# A nanobody against a NUDIX hydrolase

## The starting interface

The starting design is a 126-residue nanobody that sits against a helix and neighboring loops of a NUDIX hydrolase from an unclassified Amnibacterium. All structures and binding effects here are predicted by computation, not measured in a laboratory.

Target, possibly one domain of the enzyme: MTGERLVREAARVLLVDEADRVLLIEGFDPAATELGTWWITPGGGRDAGEDPEQAAIREVWEETGLVLEGVTGPLWHRTTVFPFDGDVVEQTEDFFCARTPNFEPAGAALTDLEHRSTVRMRWWTLPEIEATDARVFPETLADLLRHALRRLPAG

Starting design: QVQLVESGGGPVEAGGSLRLSCAASGRTSEIAAVAWFRQAPGKEREFLSVLFWSVDTTSIADSVKGRFTMSRDPAKITVYLQMNGLKPEDTAVYYCAAVRRGSIGGIIRSSDIDDWGQGTQVTVSS

The predicted pose of the binder on its target:
């Protein structure tokens, strides 16, 4: 452990469509492109004065264009540490879920870093998540999606 | 119908401040979010900020982050855009817009919004 750490609080959302698929965002670390890409749920850091639900709703809009009226959860709270863009990030995360009709996501207000590190977005089925060799985060996403499906009304 | 009326525009010197207001009336219970846009002469409408009605949080476009902030009067259906450090490039007609609950798409783009105000002119002189 050396160097500076960035400490962040974040909210993430399992957006689930009517066919029980979850939206994931493919990204990469622009400071370490040799590591390849990975897939994560929409979400990001809380702004000053936001609670996790506020952050969840704002981040979903910024990254996908979808305006949610609310979220269910949190389903899970964790702390993770990872390198990104030349920093070591220590991030606590609250995971929420929400049901939505399927839509074609488009970033509405991506940050400069998100523009530099985002590849595409895709709807994933539970079997795809379980079978993939791709890096998908959180590592427990399949179980988290099962939890979300129990909490959400049928699509 | 949601009706929106902007006010607070006018001339201002570079470096100055203005606060724009957007008063909503009519079927205001249908509002999911309210956004500010601007349109400079010869340009397309530019998104500036959005306030999410259910949770009172905002998102601000990078081009104006740090200078503009958005807020809401919880006692009224009025939203504000506080504009500080104004530059000649900020000269535009400023519009507020409402996104209705349950709208298909739910995405805030000018082409997808049905409820717009009339606009208020902001002119920043050097």

Numbering runs sequentially along each chain, not by an antibody scheme. The binder's F47 (framework), V50, F52 and S59 (CDR2) and I108 (CDR3) gather around the target's W61, with F52 also covering I57, R58 and V67. Hydrogen bonds link the binder's S54, V55, T57 and S59 to the target's E69, Q54, E50 and E62, respectively. The binder's R101 forms a salt bridge with target E69, while its D62 lies near a like charge, target D112.

Each step makes replacements in the working design, the best so far, and is judged against it.

## CDR1 and its neighboring loops

In the first step, A32Y/I104G/G106I is predicted to make the binder much less sticky toward the target. Originally, binder A32 in CDR1 grazes target V67, G106 brushes target G65 and L66, and I104 has no steady partner. The variant cannot be placed reliably, so contacts cannot tell us which replacement is responsible. The starting design stays.

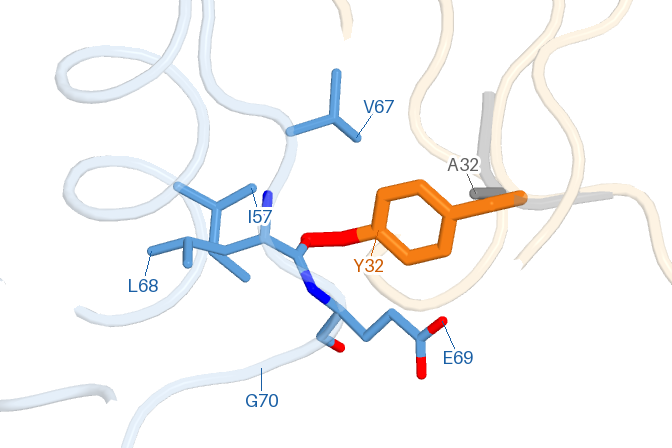
A32Y beside target V67, L68 and E69, with the old side chain gray, the new one orange and target residues blue. Dashes in these pictures mark polar contacts in a single prediction; only those that persist from model to model count as bonds in the text.

For V34M/T57V, the predicted effect on binding is unfavorable. Binder V34 in CDR1 has no steady contact, whereas T57 hydrogen-bonds to target E50 and rests on Q54. Valine cannot make that bond, but without a trustworthy pose the cause remains open. The pair is set aside.

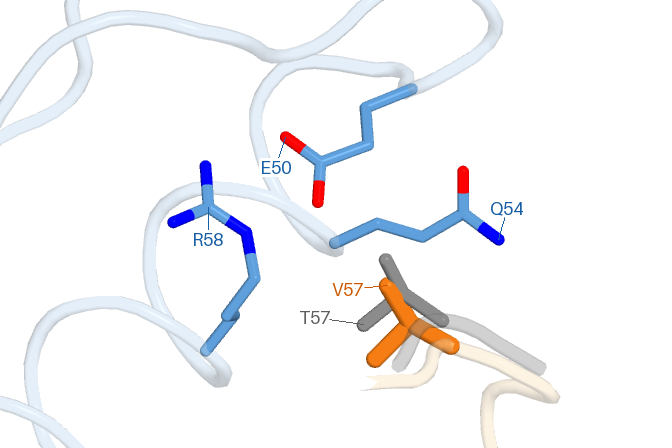
T57V with target E50, Q54 and R58.

With A32L/A33V/T57V in place, predicted binding rises sharply. Both binder alanines barely reach target V67; now L32 packs on V67 and E69, and V33 on V67. Binder V57 gives up the hydrogen bond but lies against target E50, Q54 and R58, whose side chains all have nonpolar stretches. Binder F52 loses its packing on target R58, and V55 on Q54. Better nonpolar coverage plausibly outweighs these losses, though no single replacement can take the credit. All three enter the working design.

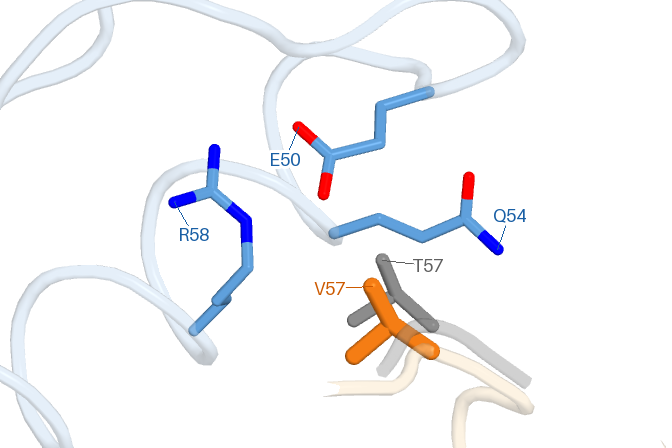
T57V among target E50, Q54 and R58.

## CDR2 along the target helix

Following S54K, the modelled complex is more stable. Binder S54 hydrogen-bonds to the backbone of target E69, whereas lysine packs against that residue. Its long chain and positive charge probably suit this acidic neighbor, although no salt bridge appears. K54 is carried forward.

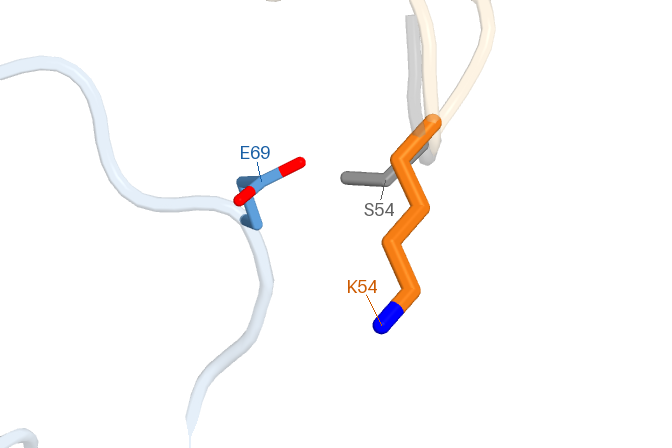
S54K next to target E69.

In silico, the affinity of D56S/T58V declines relative to the working design. Binder D56 makes a backbone hydrogen bond to target Q54, but S56 hardly touches it. Binder position 58 only skims target R58, as threonine or valine. The lost bond may matter, since a side chain can influence how its backbone sits. Neither replacement is kept.

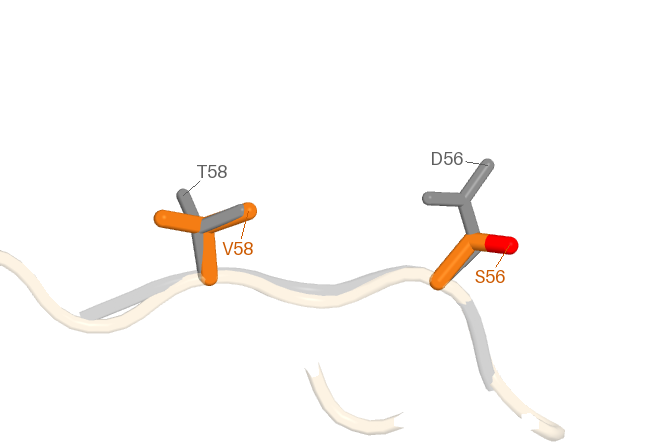
D56S/T58V, with no target residue close enough to be drawn.

V55H leaves the binder far less sticky in the prediction. Like valine, histidine packs on target I57 and bonds through its backbone to Q54, and it adds packing and a hydrogen bond with E53. However, binder K54 loses target E69, and D56 loses its bond to Q54. The larger ring seems to gain its own contacts at its neighbors' expense, so V55 stays.

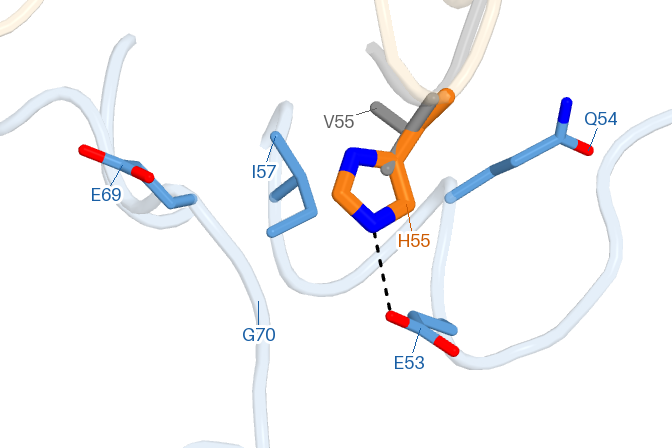
V55H with target E53, Q54, I57 and E69.

## Around target W61 and V67

The computed effect of L32V/V50G/G106D is strongly unfavorable. Binder V32 still packs on target V67 and E69, but G50 has no side chain to cover W61 as valine does. D106 brings a charge near target G65, L66 and V67 while scarcely touching them. Binder F47 gains target A109, and D56 loses its bond to Q54. Uncovering W61 is a plausible cost, though not an isolated one. The working design stands.

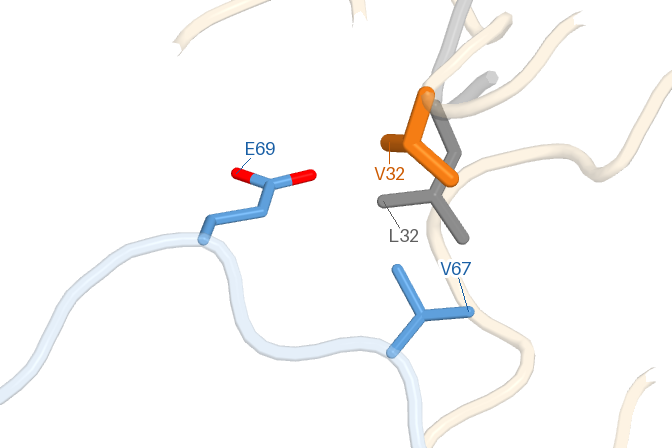
L32V beside target V67 and E69.

With V33Y/F52I/R101H in place, predicted binding falls steeply. Binder Y33 keeps contact with target V67, but I52 holds only W61 and V67, missing I57, and H101 loses the salt bridge to E69. Binder L32 also loses both partners, and V55 its bond to target Q54. New packing by binder V55 on target E69 and binder V57 on target I57 apparently cannot compensate. The set is dropped.

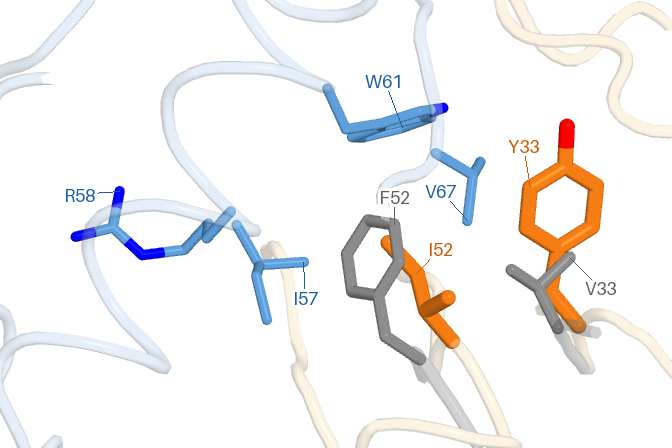
F52I and V33Y with target I57, R58, W61 and V67.

Following V57L, the complex is predicted to be much less stable. Leucine meets the same target residues as valine: E50, Q54 and R58. Yet binder S59 stops packing on target R58 and W61, and D56 loses its bond to Q54, although I104 gains target P101. One extra carbon and different branching may be enough to shift CDR2 against the helix. Valine remains.

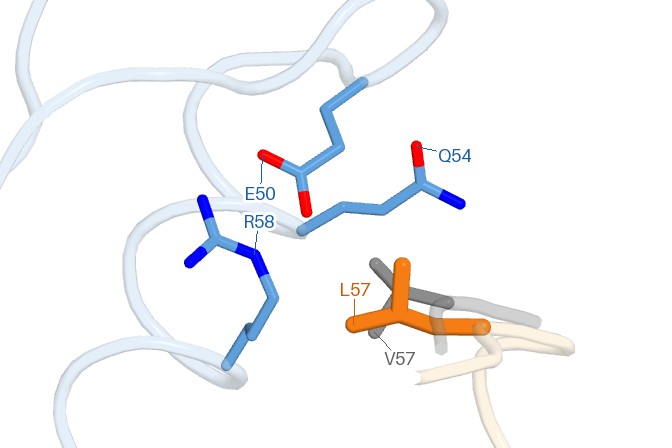
V57L against target E50, Q54 and R58.

The computed affinity of L32P/R101Y/I108L drops far below that of the working design. Binder P32 loses target V67 and only grazes E69. Y101 still packs on target E69 but lacks the charge for a salt bridge, while L108 meets W61 as isoleucine does. The weakened hold around E69 is the likeliest explanation, and all three are discarded.

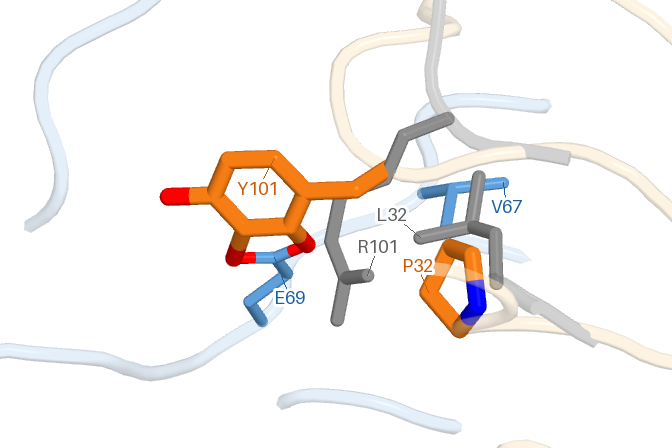
R101Y and L32P near target V67 and E69.

V50K/V55M is expected to make the binder much less sticky. The two binder valines pack on target W61 and I57, respectively, and the variant has no dependable pose. A charge beside the tryptophan or a longer chain beside the isoleucine could be disruptive, but neither can be checked. Both valines stay.

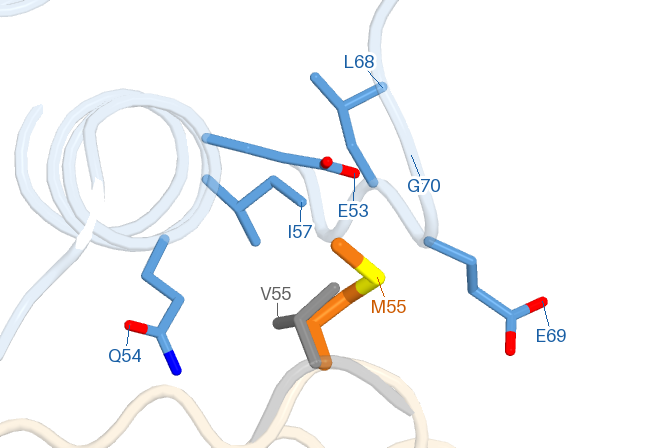
V55M near target E53, Q54 and I57, with the variant laid onto the earlier design's pose.

## Target E69 and the flanking surface

K54S/I108S/S110A is predicted to be highly unfavorable. Binder S54 trades lysine's packing for its original backbone bond to target E69. S108 merely brushes target W61 and A108, where isoleucine packs on W61, and binder position 110 has no steady contact either way. Undoing S54K probably costs something, and thinner cover on W61 may add to it. Nothing is carried forward.

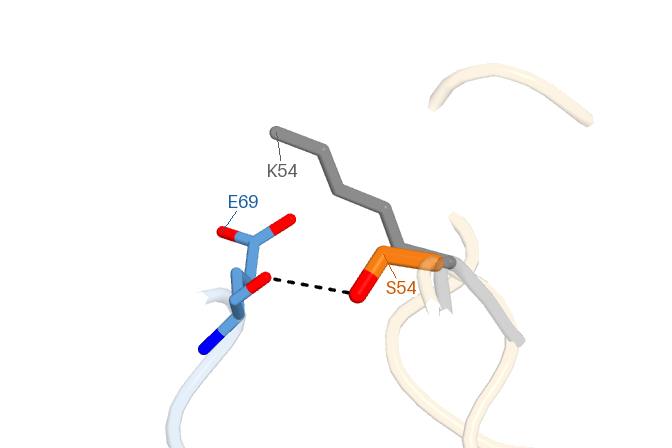
K54S beside target E69.

With L32A/K54S in place, modelled binding falls markedly. Binder S54 again bonds to the backbone of target E69, while A32 loses V67 and barely reaches E69. The loss is larger than the gain from S54K alone, which suggests that leucine contributes in its own right. L32 and K54 remain.

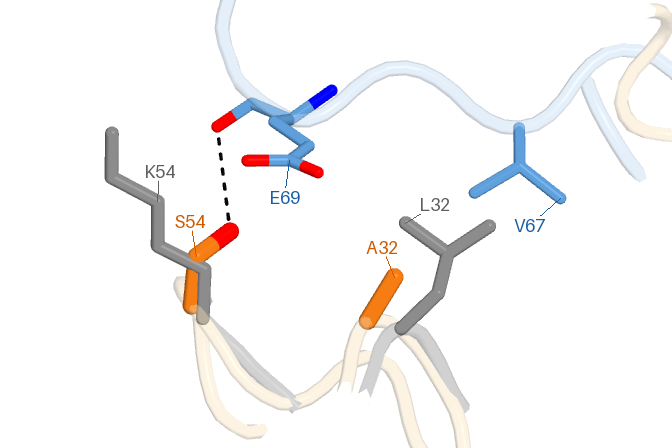
L32A/K54S with target V67 and E69.

Following S59Q/G105I/G106Y, the computed complex is far less stable. Binder Q59 keeps serine's contacts with target W61 and E62, hydrogen bond included, but loses R58. In CDR3, I105 and Y106 reach target F103 and V67, where the glycines only skim the surface. Meanwhile binder D56 loses its bond to target Q54, and V57 leaves E50. The added bulk may unseat CDR2, and the set is not kept.

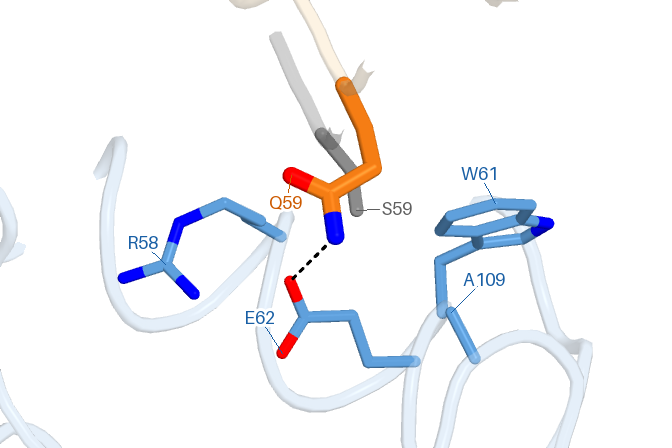
S59Q with target R58, W61, E62 and A109.

In silico, F52A has much lower affinity than the working design. The binder's phenylalanine spans target I57, W61 and V67, a hydrophobic patch that alanine's methyl group is too small to cover. The variant has no reliable pose, consistent with the ring serving as an anchor. F52 stays.

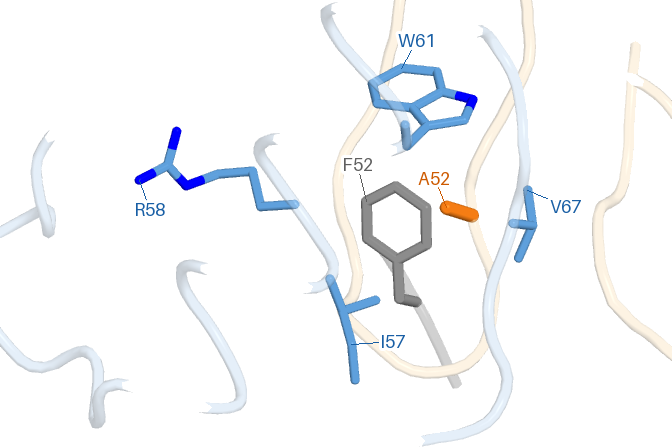
F52A with target I57, R58, W61 and V67.

L32R renders the binder far less sticky in the model. Arginine keeps leucine's packing on target V67, hydrogen-bonds to its backbone and forms a salt bridge with E69. However, binder R101 stops packing on E69. The two arginines may compete for one glutamate, and partly burying a charge can cost more than its new bonds return. Leucine is retained.

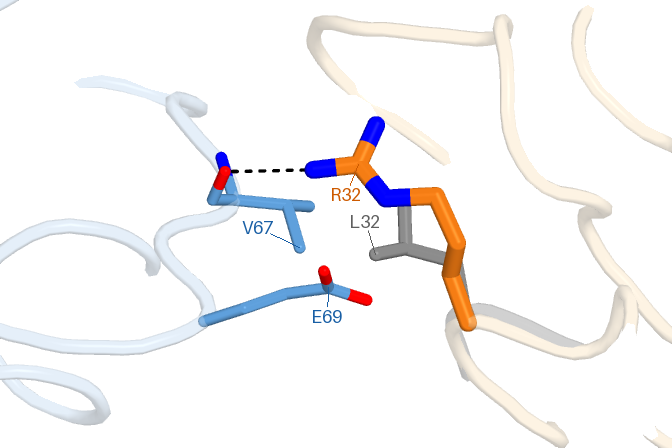
L32R beside target V67 and E69.

## CDR3 and the central patch

The predicted effect of V34M/G106V is favorable. Binder position 34 still makes no steady contact. V106 packs on target A108, where glycine only grazes G65, and binder I104 gains target P101. A compact nonpolar group may help seat CDR3, though an indirect effect of M34 cannot be excluded. Both join the working design. V34M and T57V, unfavorable as a pair in the starting design, now coexist, a reminder that context matters.

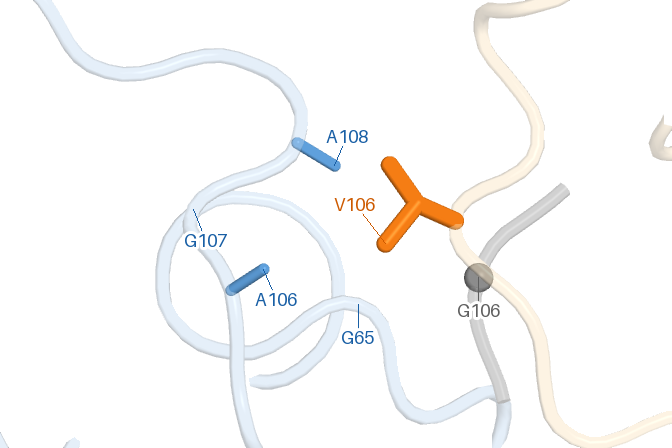
G106V with target G65, A106, G107 and A108.

With F52K/V57T in place, predicted binding falls sharply. A charged chain replaces the binder's ring over target I57, W61 and V67, and a hydroxyl returns beside E50, Q54 and R58. No convincing pose emerges. Losing the ring is the natural suspect, given F52A, but the two replacements are not separated. Neither is kept.

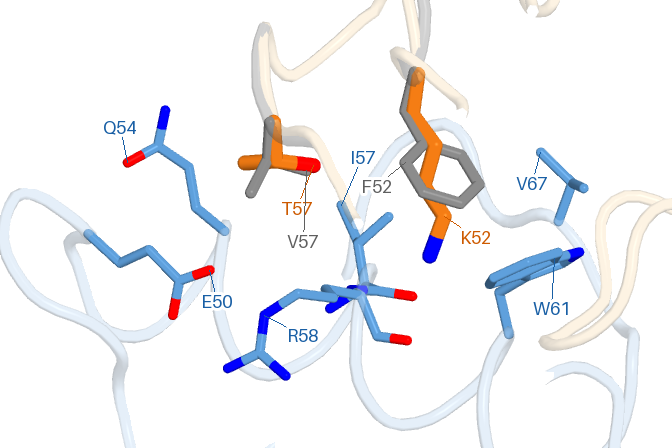
F52K/V57T near target E50, Q54, I57, R58, W61 and V67, with the variant laid onto the earlier design's pose.

## What this target wants from a binder

The best design carries A32L/A33V/V34M/S54K/T57V/G106V. It has a confidently modelled interface and is predicted to bind far better than the starting design.

Final design: QVQLVESGGGPVEAGGSLRLSCAASGRTSEILVMAWFRQAPGKEREFLSVLFWKVDVTSIADSVKGRFTMSRDPAKITVYLQMNGLKPEDTAVYYCAAVRRGSIGVIIRSSDIDDWGQGTQVTVSS

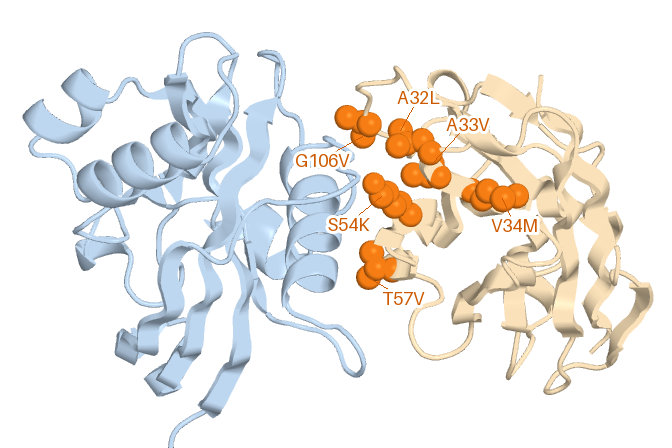
The final complex, with the target pale blue, the binder pale orange and side chains that differ from the start as orange spheres.

The predictions favor nonpolar cover over the target's I57, W61 and V67. The binder's aromatic F52 spans all three, supported by F47, V50 and I108 at W61, and by L32, V33 and I107 at V67. Target E69 appears best served by packing from binder L32 and K54 and a salt bridge from R101.

Along the helix, the predictions favor compact side chains: valines at binder positions 55 and 57, and S59 bonding to target E62. Backbone bonds from binder V55 and D56 to target Q54 accompany this fit. In CDR3, nonpolar I104 meets target L66, P101 and F103, and V106 meets A108, though neither is tested alone.

The clearest things to avoid are removing the ring at binder position 52, arginine at 32, histidine at 55 and leucine at 57. Stripping cover from target W61 also looks costly, although that evidence comes from combined replacements. Throughout, the predictions favor side chains that fit without disturbing their neighbors' contacts.